# A minibinder against the RibD deaminase domain

The target was the CMP/dCMP-type deaminase domain of RibD, a riboflavin biosynthesis protein from Chlamydia pneumoniae.

Target sequence: EQQLFFMRRAIEIGEKGRITAPPNPWVGCVVVQENRIIGEGFHAYAGGPHAEELAIQNASMPISGSDVYVSLEPCSHFGSCPPCANLLIKHKVSRVFVALVDPDPKVAGQGIAMLRQAGIQVY

The starting design was a 66-residue minibinder with three helices: SRREAARAFLRHLRRLPRQILDGTLPTAEDVRRSLERAGRRSGDPEIAEDARRIFRFYLSARRRAA

Predicted complex (target, then binder):
Amino acid sequence: EQQLFFMRRAIEIGEKGRITAPPNPWVGCVVVQENRIIGEGFHAYAGGPHAEELAIQNASMPISGSDVYVSLEPCSHFGSCPPCANLLIKHKVSRVFVALVDPDPKVAGQGIAMLRQAGIQVY
Amino acid sequence: SRREAARAFLRHLRRLPRQILDGTLPTAEDVRRSLERAGRRSGDPEIAEDARRIFRFYLSARRRAA
């Protein structure tokens, strides 16, 4: 029930980019520590920062050991920016909750696999 | 209960990507129906709205992948 609440918030925040993010998906992300949201971000436009990066940057507390809720599987490869899976690993988050695995069959599951290989629990 | 409804919906969400990738839900309409049923089955209007939001988001992610 708490997990659904936080996932709902990630999805709702991502919708702030609904008009401006296309052709990219309007991803949202929240960082949770001690059962409260300490950071949030959304992807506002193609070529701009990813939701995860903004949620981390906006965090009011250190994020090591936190739970991260993100609407889409963190990217696993370099594109226009470094992989968000690596960012989450670098900051040593504890758990990552993903609403949707990337529907692109070429990359689906790769971000989740990277996170798990680094010892992060993914749900 | 509300706790049980939330857990059931989250379990549905965790299955959804596998169902999309393995061809169980081959079209966007199949995905829409799956999410709508899960939302309706919960008996919770907030969860029903969550299902609609997730489907709109799925469409945004699918467009990028195309």

The site on the target included a helix bearing nonpolar Leu4 and Ile11 and charged Arg8, Glu12 and Glu15. It continued across a largely nonpolar surface formed by Pro25 to Val27, Ser71, Leu72 and the stretch from Val98 to Ala108. The binder met this site with its first and third helices.

All structures were computed, and each change in binding reflects how a structure prediction model rated the variant's interface, with nothing measured. Each round applied the binder mutations in its heading to the baseline, the best design up to that point.

## Round 1: leucine 10 to serine, phenylalanine 57 to methionine, tyrosine 58 to isoleucine

These mutations were predicted to be very harmful, and the starting design remained the baseline. The binder's Phe57 had rested against target Pro25, Trp26, Val27, Ser71, Leu72 and Leu100, and its Leu10 against target Gln3 and Leu4. The variant could not be placed reliably. Flexible methionine may have replaced the broad ring poorly, though its effect was not isolated.

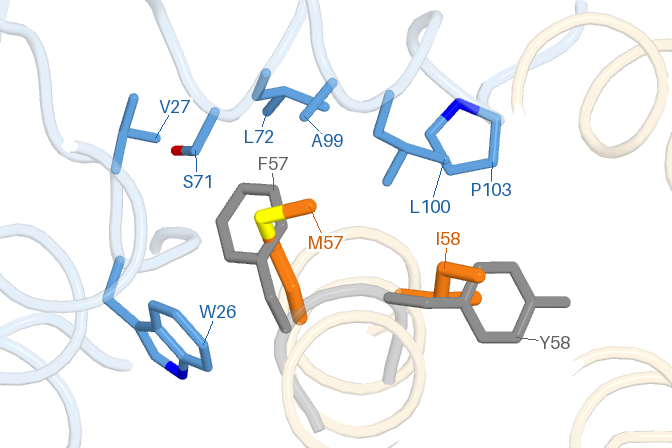
Phenylalanine 57 to methionine and tyrosine 58 to isoleucine near target Trp26, Leu72 and Leu100, with old side chains gray, new ones orange and target residues blue. These views use one predicted model apiece and draw its polar contacts as dashes; the discussion ignores those that don't recur across predictions.

## Round 2: leucine 21 to aspartate, proline 26 to arginine, arginine 63 to glutamine

This set was predicted to destabilize the complex and was dropped. Binder Leu21 had touched target Ala108, while the other two positions had little or no contact. No dependable arrangement emerged, but a charge at a nonpolar contact, or the loss of a loop-stiffening proline, could explain the decline.

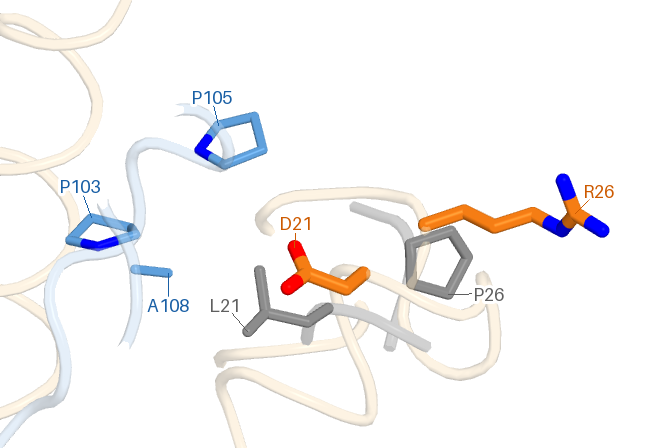
Leucine 21 to aspartate and proline 26 to arginine, with target Pro103, Pro105 and Ala108.

## Round 3: phenylalanine 9 to tryptophan, proline 17 to threonine, alanine 65 to glutamate

The combination was predicted to be helpful and became the baseline. In the binder, Trp9 only grazed target Leu4, where phenylalanine had packed, and Glu65 lost alanine's contact with target Asp104. Binder Thr17 stayed against target Val101, now joined by binder Ile20 and Leu21, the latter also reaching target Gly109. Removing a proline may have let the first helix settle more closely, although no single mutation could be credited.

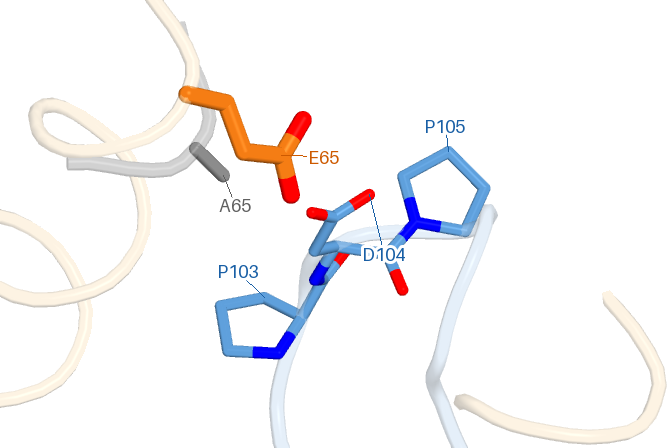
Alanine 65 to glutamate, with target Pro103, Asp104 and Pro105.

## Round 4: phenylalanine 57 to glutamine, alanine 61 to tryptophan, glutamate 65 to threonine

Together these were predicted to destabilize the complex severely, so none was kept. The model found no convincing binding mode. Glutamine put a polar amide where the binder's ring had covered a mostly nonpolar patch, and tryptophan may have been too bulky where binder Ala61 had met target Pro25 and Pro103.

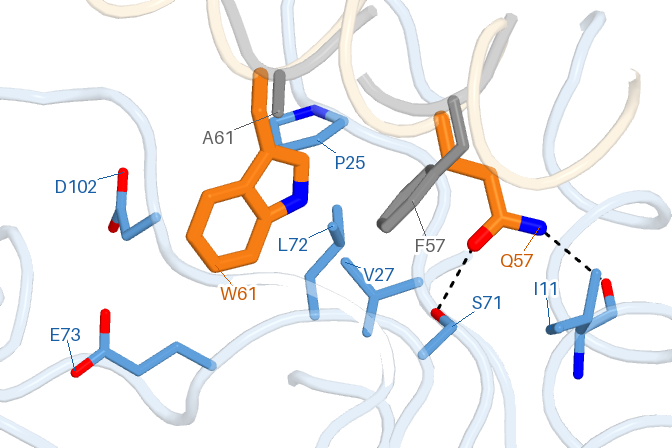
Phenylalanine 57 to glutamine and alanine 61 to tryptophan, with target Pro25, Val27 and Leu72.

## Round 5: leucine 10 to aspartate, alanine 61 to isoleucine

This pair was predicted to stabilize the complex greatly, and both mutations were carried forward. Binder Ile61 kept alanine's contacts with target Pro25 and Pro103 and also reached Leu72, plausibly filling spare nonpolar space. Binder Asp10 gave up leucine's contacts with target Gln3 and Leu4.

Elsewhere, binder Arg14 traded packing against target Tyr123 for hydrogen bonds to the backbones of that residue and Val98. Binder Thr17 bonded to the backbone of target Val101, a residue that binder Ile20 and Leu21 no longer touched. The gain could have come from the isoleucine, a resettled first helix, or both.

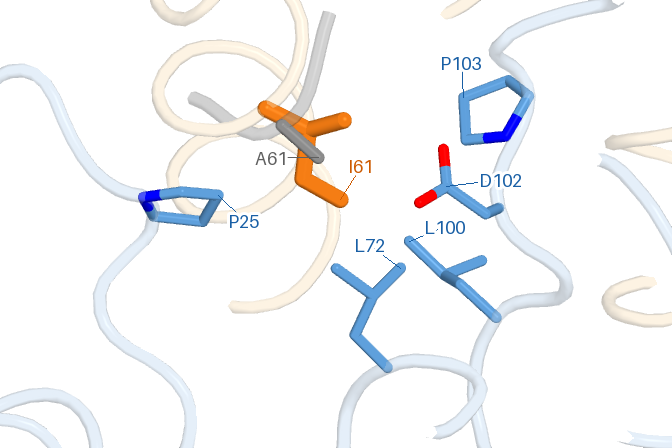
Alanine 61 to isoleucine, with target Pro25, Leu72 and Pro103.

## Round 6: isoleucine 54 to phenylalanine, tyrosine 58 to leucine, glutamate 65 to arginine

The three were predicted to be very harmful, leaving the round 5 baseline in place. Binder Glu65 had sat near the like charge of target Asp104, so arginine looked suitable, yet the variant had no trustworthy placement. A rigid ring may have crowded the spot where binder Ile54 had fitted against target Ile11 and Leu100. Binder Tyr58 had no steady target contact but might have supported the fold.

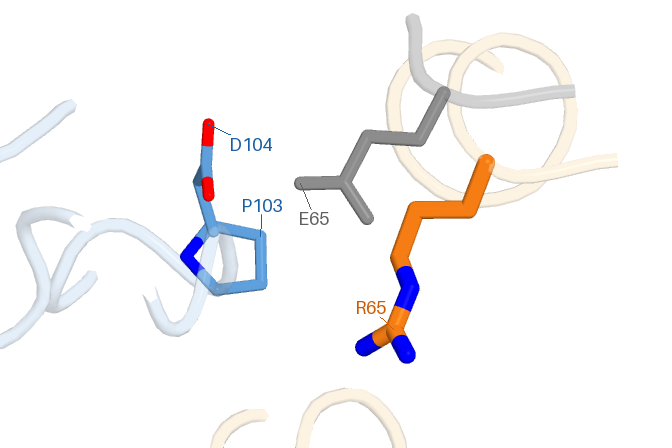
Glutamate 65 to arginine, with target Pro103 and Asp104.

## Round 7: aspartate 50 to proline, isoleucine 61 to valine

Predicted to destabilize the complex sharply, this pair was discarded. Binder Asp50 had formed a salt bridge with target Arg8. Proline removed that charge and probably disturbed the third helix, while valine shortened the side chain facing target Pro25, Leu72 and Pro103. The new contacts were too uncertain to read.

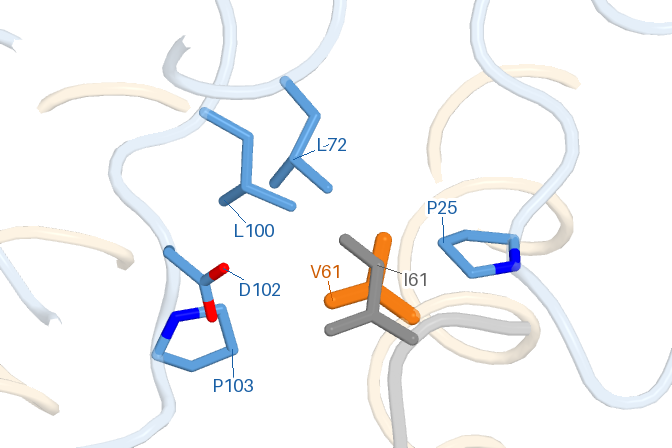
Isoleucine 61 to valine, with target Pro25, Leu72 and Pro103.

## Round 8: phenylalanine 57 to leucine, serine 60 to glutamate, isoleucine 61 to leucine

The baseline stood, as these mutations were predicted to be highly harmful. Small binder Ser60 had lain against target Pro25 and Trp26, where a longer, charged glutamate may not have fitted. Both leucines preserved nonpolar character but changed the shape presented around target Leu72. No reliable complex was available to check either explanation.

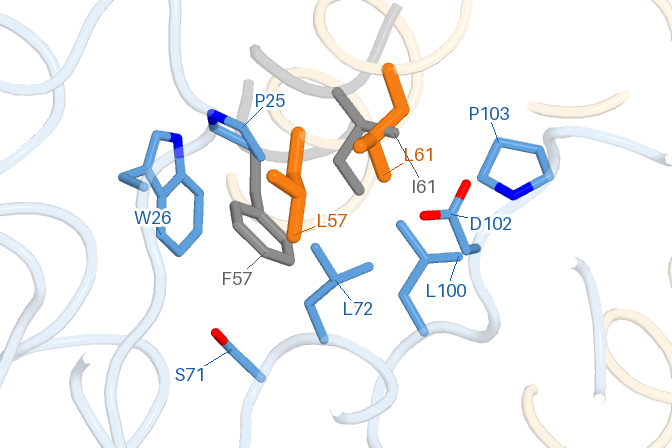
Phenylalanine 57 to leucine and isoleucine 61 to leucine, with target Pro25, Trp26 and Leu72.

## Round 9: alanine 6 to isoleucine, glutamate 46 to alanine, arginine 64 to histidine

This trio was predicted to destabilize the complex badly and was set aside. Salt bridges had joined binder Glu46 to target Arg8 and binder Arg64 to target Asp102, and neither alanine nor a mostly neutral histidine was likely to replace them. Isoleucine also added bulk where binder Ala6 had touched target Leu4. The variant's position remained unresolved.

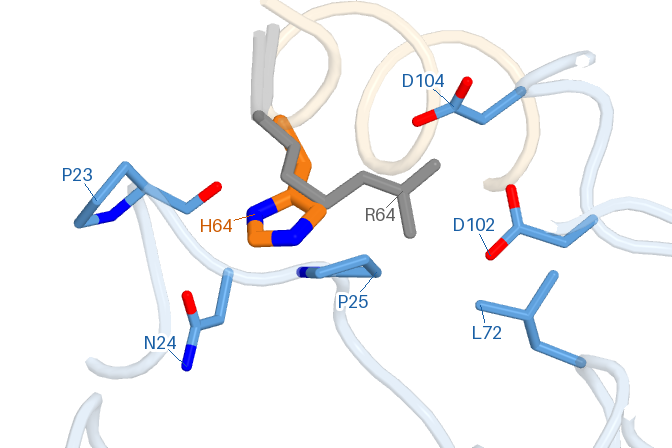
Arginine 64 to histidine, with target Pro25, Asp102 and Asp104.

## Round 10: glutamate 46 to aspartate, arginine 53 to asparagine

Jointly, the two were predicted to be very harmful, and neither was retained. Binder Arg53 had stretched across target Ile11, Glu12 and Glu15, pairing its charge with Glu12. Asparagine lacked both that length and that charge, and aspartate may have fallen short of target Arg8. Lost reach was only an inference, since the model could not dock the variant with confidence.

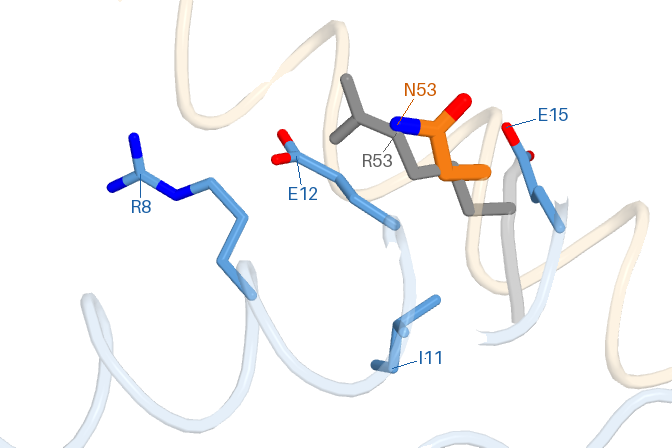
Arginine 53 to asparagine, with target Arg8, Ile11, Glu12 and Glu15.

## Round 11: glutamate 46 to arginine, isoleucine 47 to histidine, tyrosine 58 to phenylalanine

These mutations were predicted to destabilize the complex strongly and went no further. Arginine replaced a partner of target Arg8 with a potentially repelling charge, and histidine brought polarity where binder Ile47 had met target Leu4. Either could explain why no clear binding mode appeared.

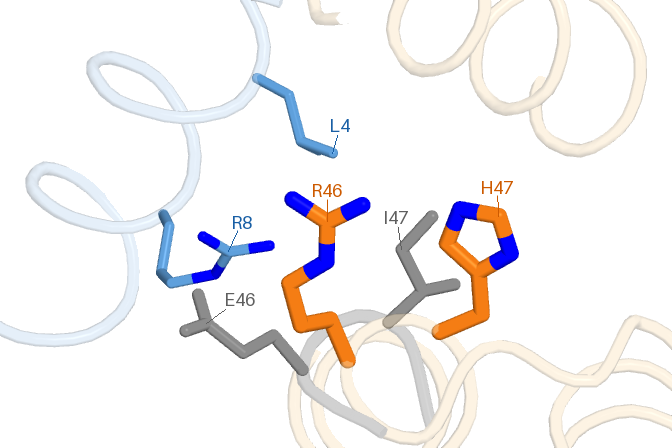
Glutamate 46 to arginine and isoleucine 47 to histidine, overlaid on the baseline's pose, with target Leu4 and Arg8.

## Round 12: threonine 17 to leucine, phenylalanine 57 to leucine

The double mutation was predicted to be severely harmful and was rejected. Binder Leu57 still touched target Ser71 and Leu100 but lost the ring's contacts with Trp26, Val27 and Leu72. Binder Leu17 lay against target Leu100 and Val101, without threonine's hydrogen bond. The bond from binder Arg14 to target Tyr123 also disappeared, as did the contact between binder Leu21 and target Pro105. Nonpolar character alone apparently could not substitute for shape and hydrogen bonding.

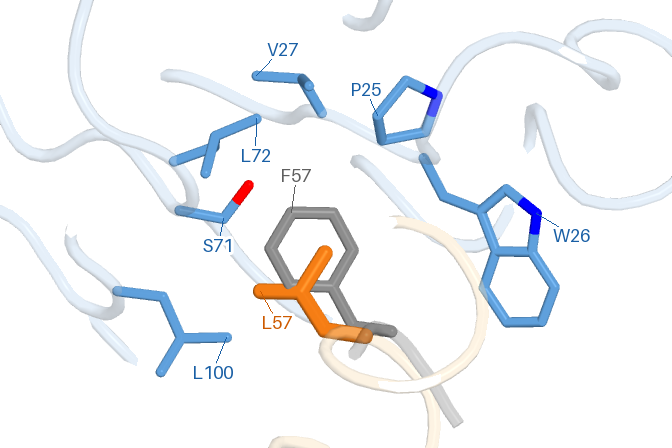
Phenylalanine 57 to leucine, with target Trp26, Val27, Ser71, Leu72 and Leu100.

## Round 13: threonine 17 to proline, alanine 28 to proline, isoleucine 61 to valine

This set was predicted to destabilize the complex greatly, and the baseline held. Binder Val61 kept the same target partners as isoleucine. Binder Pro17 touched target Val101 without a hydrogen bond, while binder Arg14 lost its bond to target Val98 and binder Ile54 left target Leu100. Position 28, in the binder's second helix, had no steady target contact before or after, so any effect there was probably indirect.

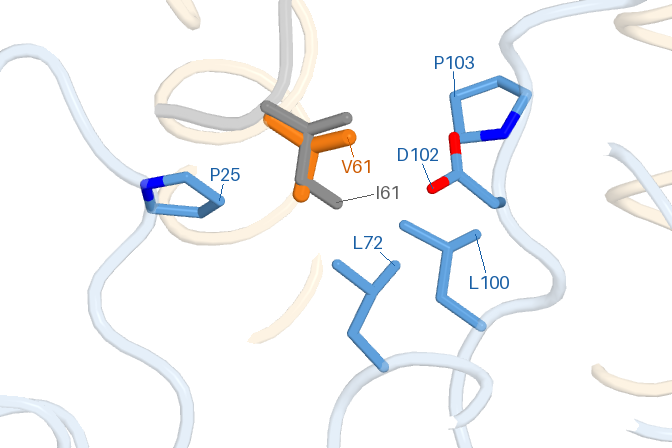
Isoleucine 61 to valine, with target Pro25, Leu72, Leu100 and Pro103.

## Round 14: threonine 17 to proline, isoleucine 61 to alanine

Restoring these two starting residues was predicted to be very harmful, and the variant was dropped. It had no dependable placement. Proline could not donate a hydrogen bond to target Val101, and alanine had earlier fallen short of target Leu72, suggesting that the baseline relied on at least one of these contacts.

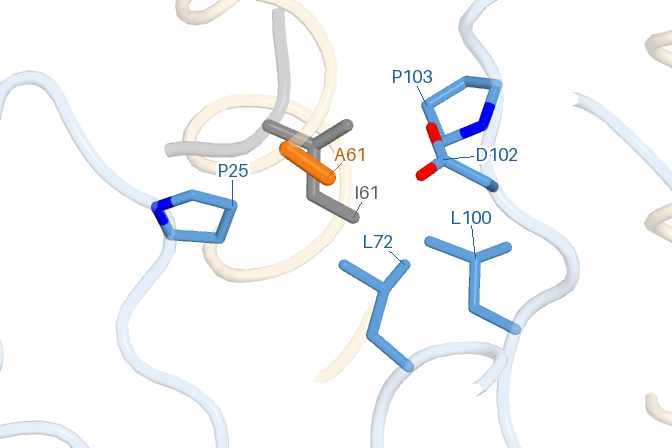
Isoleucine 61 to alanine, with target Pro25, Leu72 and Pro103.

## Round 15: arginine 14 to alanine, phenylalanine 57 to serine, serine 60 to leucine

The combination was predicted to destabilize the complex heavily and was not adopted. It removed both the arginine that had bonded to target Val98 and Tyr123 and the ring that had spanned the target's loops, while adding bulk beside target Pro25 and Trp26. Both contacting helices probably lost support, though the modelled complex was too uncertain to show it.

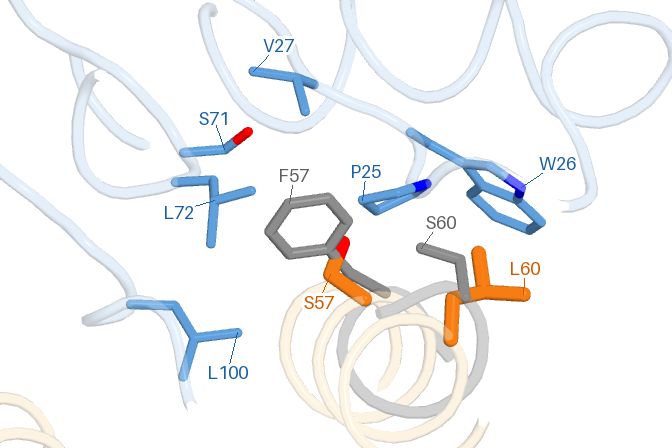
Phenylalanine 57 to serine and serine 60 to leucine, with target Pro25, Trp26 and Leu72.

## Round 16: glutamate 46 to histidine, aspartate 50 to serine

Predicted to be highly harmful, these mutations left the baseline unchanged. Both binder acids had formed salt bridges with target Arg8, and without them no credible arrangement emerged. They may also have offset the repulsion between that arginine and nearby binder Arg53.

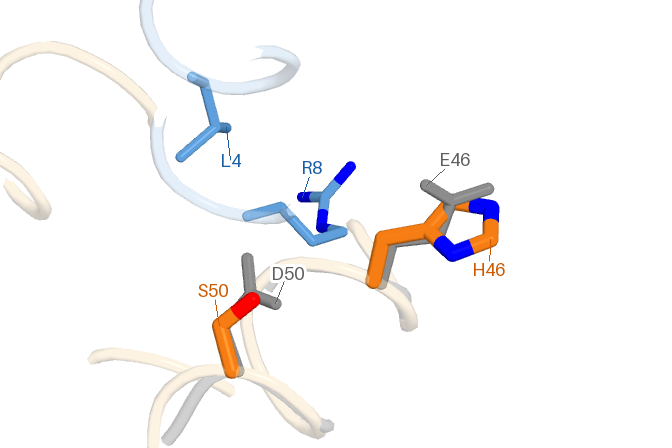
Aspartate 50 to serine and glutamate 46 to histidine, overlaid on the baseline's pose, with target Leu4 and Arg8.

## Round 17: threonine 17 to alanine, isoleucine 61 to tryptophan

This pair was predicted to destabilize the complex severely and was discarded. Alanine lacked a hydroxyl to offer the backbone of target Val101, and tryptophan may have overfilled the space among target Pro25, Leu72 and Pro103. As in round 4, the tryptophan variant could not be positioned reliably.

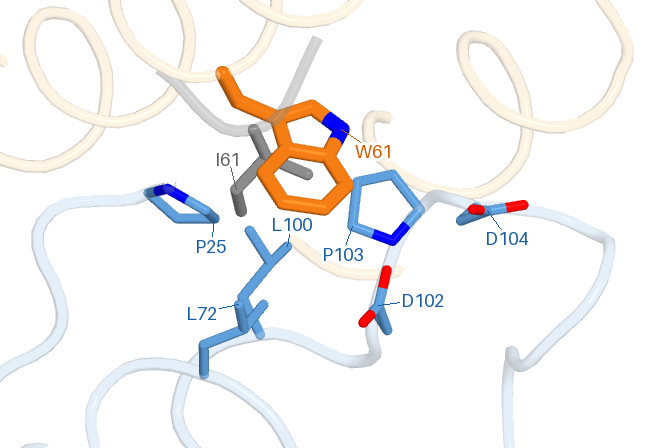
Isoleucine 61 to tryptophan, with target Pro25, Leu72 and Pro103.

## Round 18: arginine 14 to leucine, isoleucine 47 to threonine, aspartate 50 to glutamate

Together these were predicted to be very harmful, so the baseline stayed. Leucine's side chain could not reproduce arginine's hydrogen bonds to target Val98 and Tyr123, and threonine offered target Leu4 less nonpolar surface. Glutamate kept the charge facing target Arg8 but altered its reach. The resulting contacts could not be established.

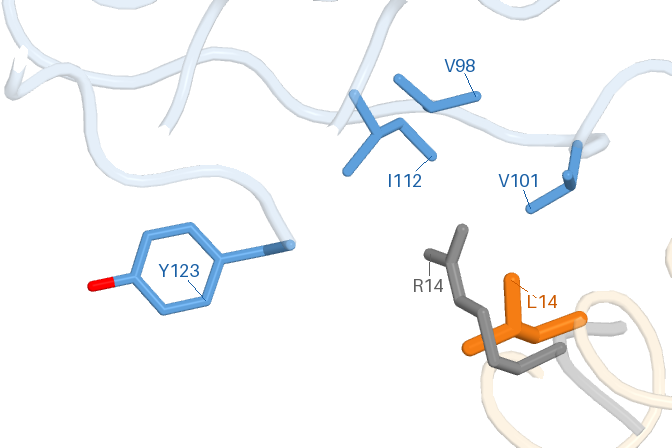
Arginine 14 to leucine, overlaid on the baseline's pose, with target Val98, Val101 and Tyr123.

## Round 19: tryptophan 9 to phenylalanine, arginine 14 to alanine, phenylalanine 57 to leucine

These mutations were predicted to destabilize the complex strongly and were not kept. Binder Ala14 lost all of arginine's target contacts, Phe9 lost a marginal one, and Leu57 again reached only target Ser71 and Leu100. Binder Leu21, Arg53 and Ile54 parted from target Ala108, Glu15 and Leu100, respectively. Target Trp26 gained packing from binder Arg56 and a backbone hydrogen bond from binder Ser60, evidently too little to compensate.

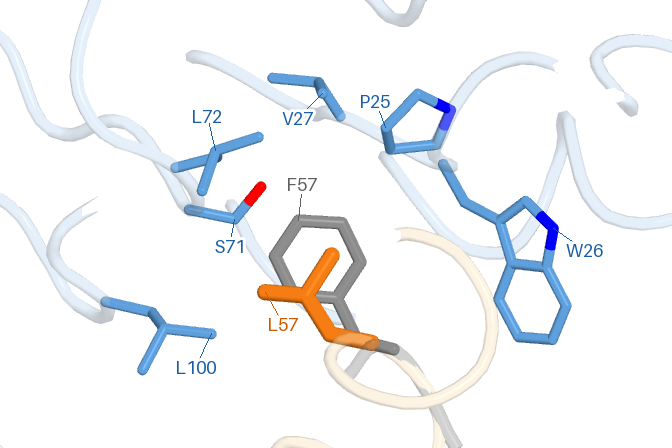
Phenylalanine 57 to leucine, with target Trp26, Ser71, Leu72 and Leu100.

## The final design and what the target wants

The best design came from round 5: SRREAARAWDRHLRRLTRQILDGTLPTAEDVRRSLERAGRRSGDPEIAEDARRIFRFYLSIRRREA

It carried Trp9, Thr17 and Glu65 from round 3, plus Asp10 and Ile61. It was predicted to form a far more stable complex than the starting design, with a confidently modelled interface.

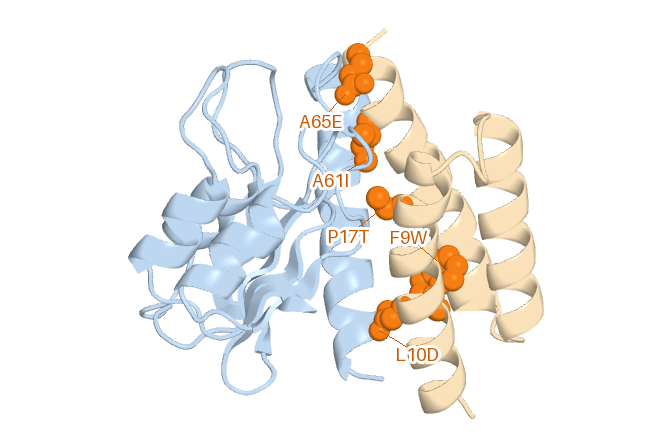
The final complex, with the target pale blue, the binder pale orange and side chains that differ from the start as orange spheres.

Because mutations always came in groups, preferences at single positions remain inferences. Against the target's nonpolar loops, the predictions favored a binder with an aromatic ring at Phe57, a medium-sized branched side chain at Ile61 and a small one at Ser60. On the binder's first helix, they favored the hydrogen bond donors Arg14 and Thr17, facing the target backbone at Val98, Tyr123 and Val101.

Along the target's helix, the favored binder set acidic Glu46 and Asp50 against target Arg8, basic Arg53 and Arg56 against target Glu12 and Glu15, and aliphatic Ile47 and Ile54 against target Leu4 and Ile11. Binder Arg64 paired with target Asp102, and nonpolar binder Leu21 covered target Pro103, Pro105 and Ala108. The predictions disfavored combinations that replaced the binder's Phe57 or Ile61, removed or reversed its paired charges, stripped its hydrogen bond donors, or put proline into its helices.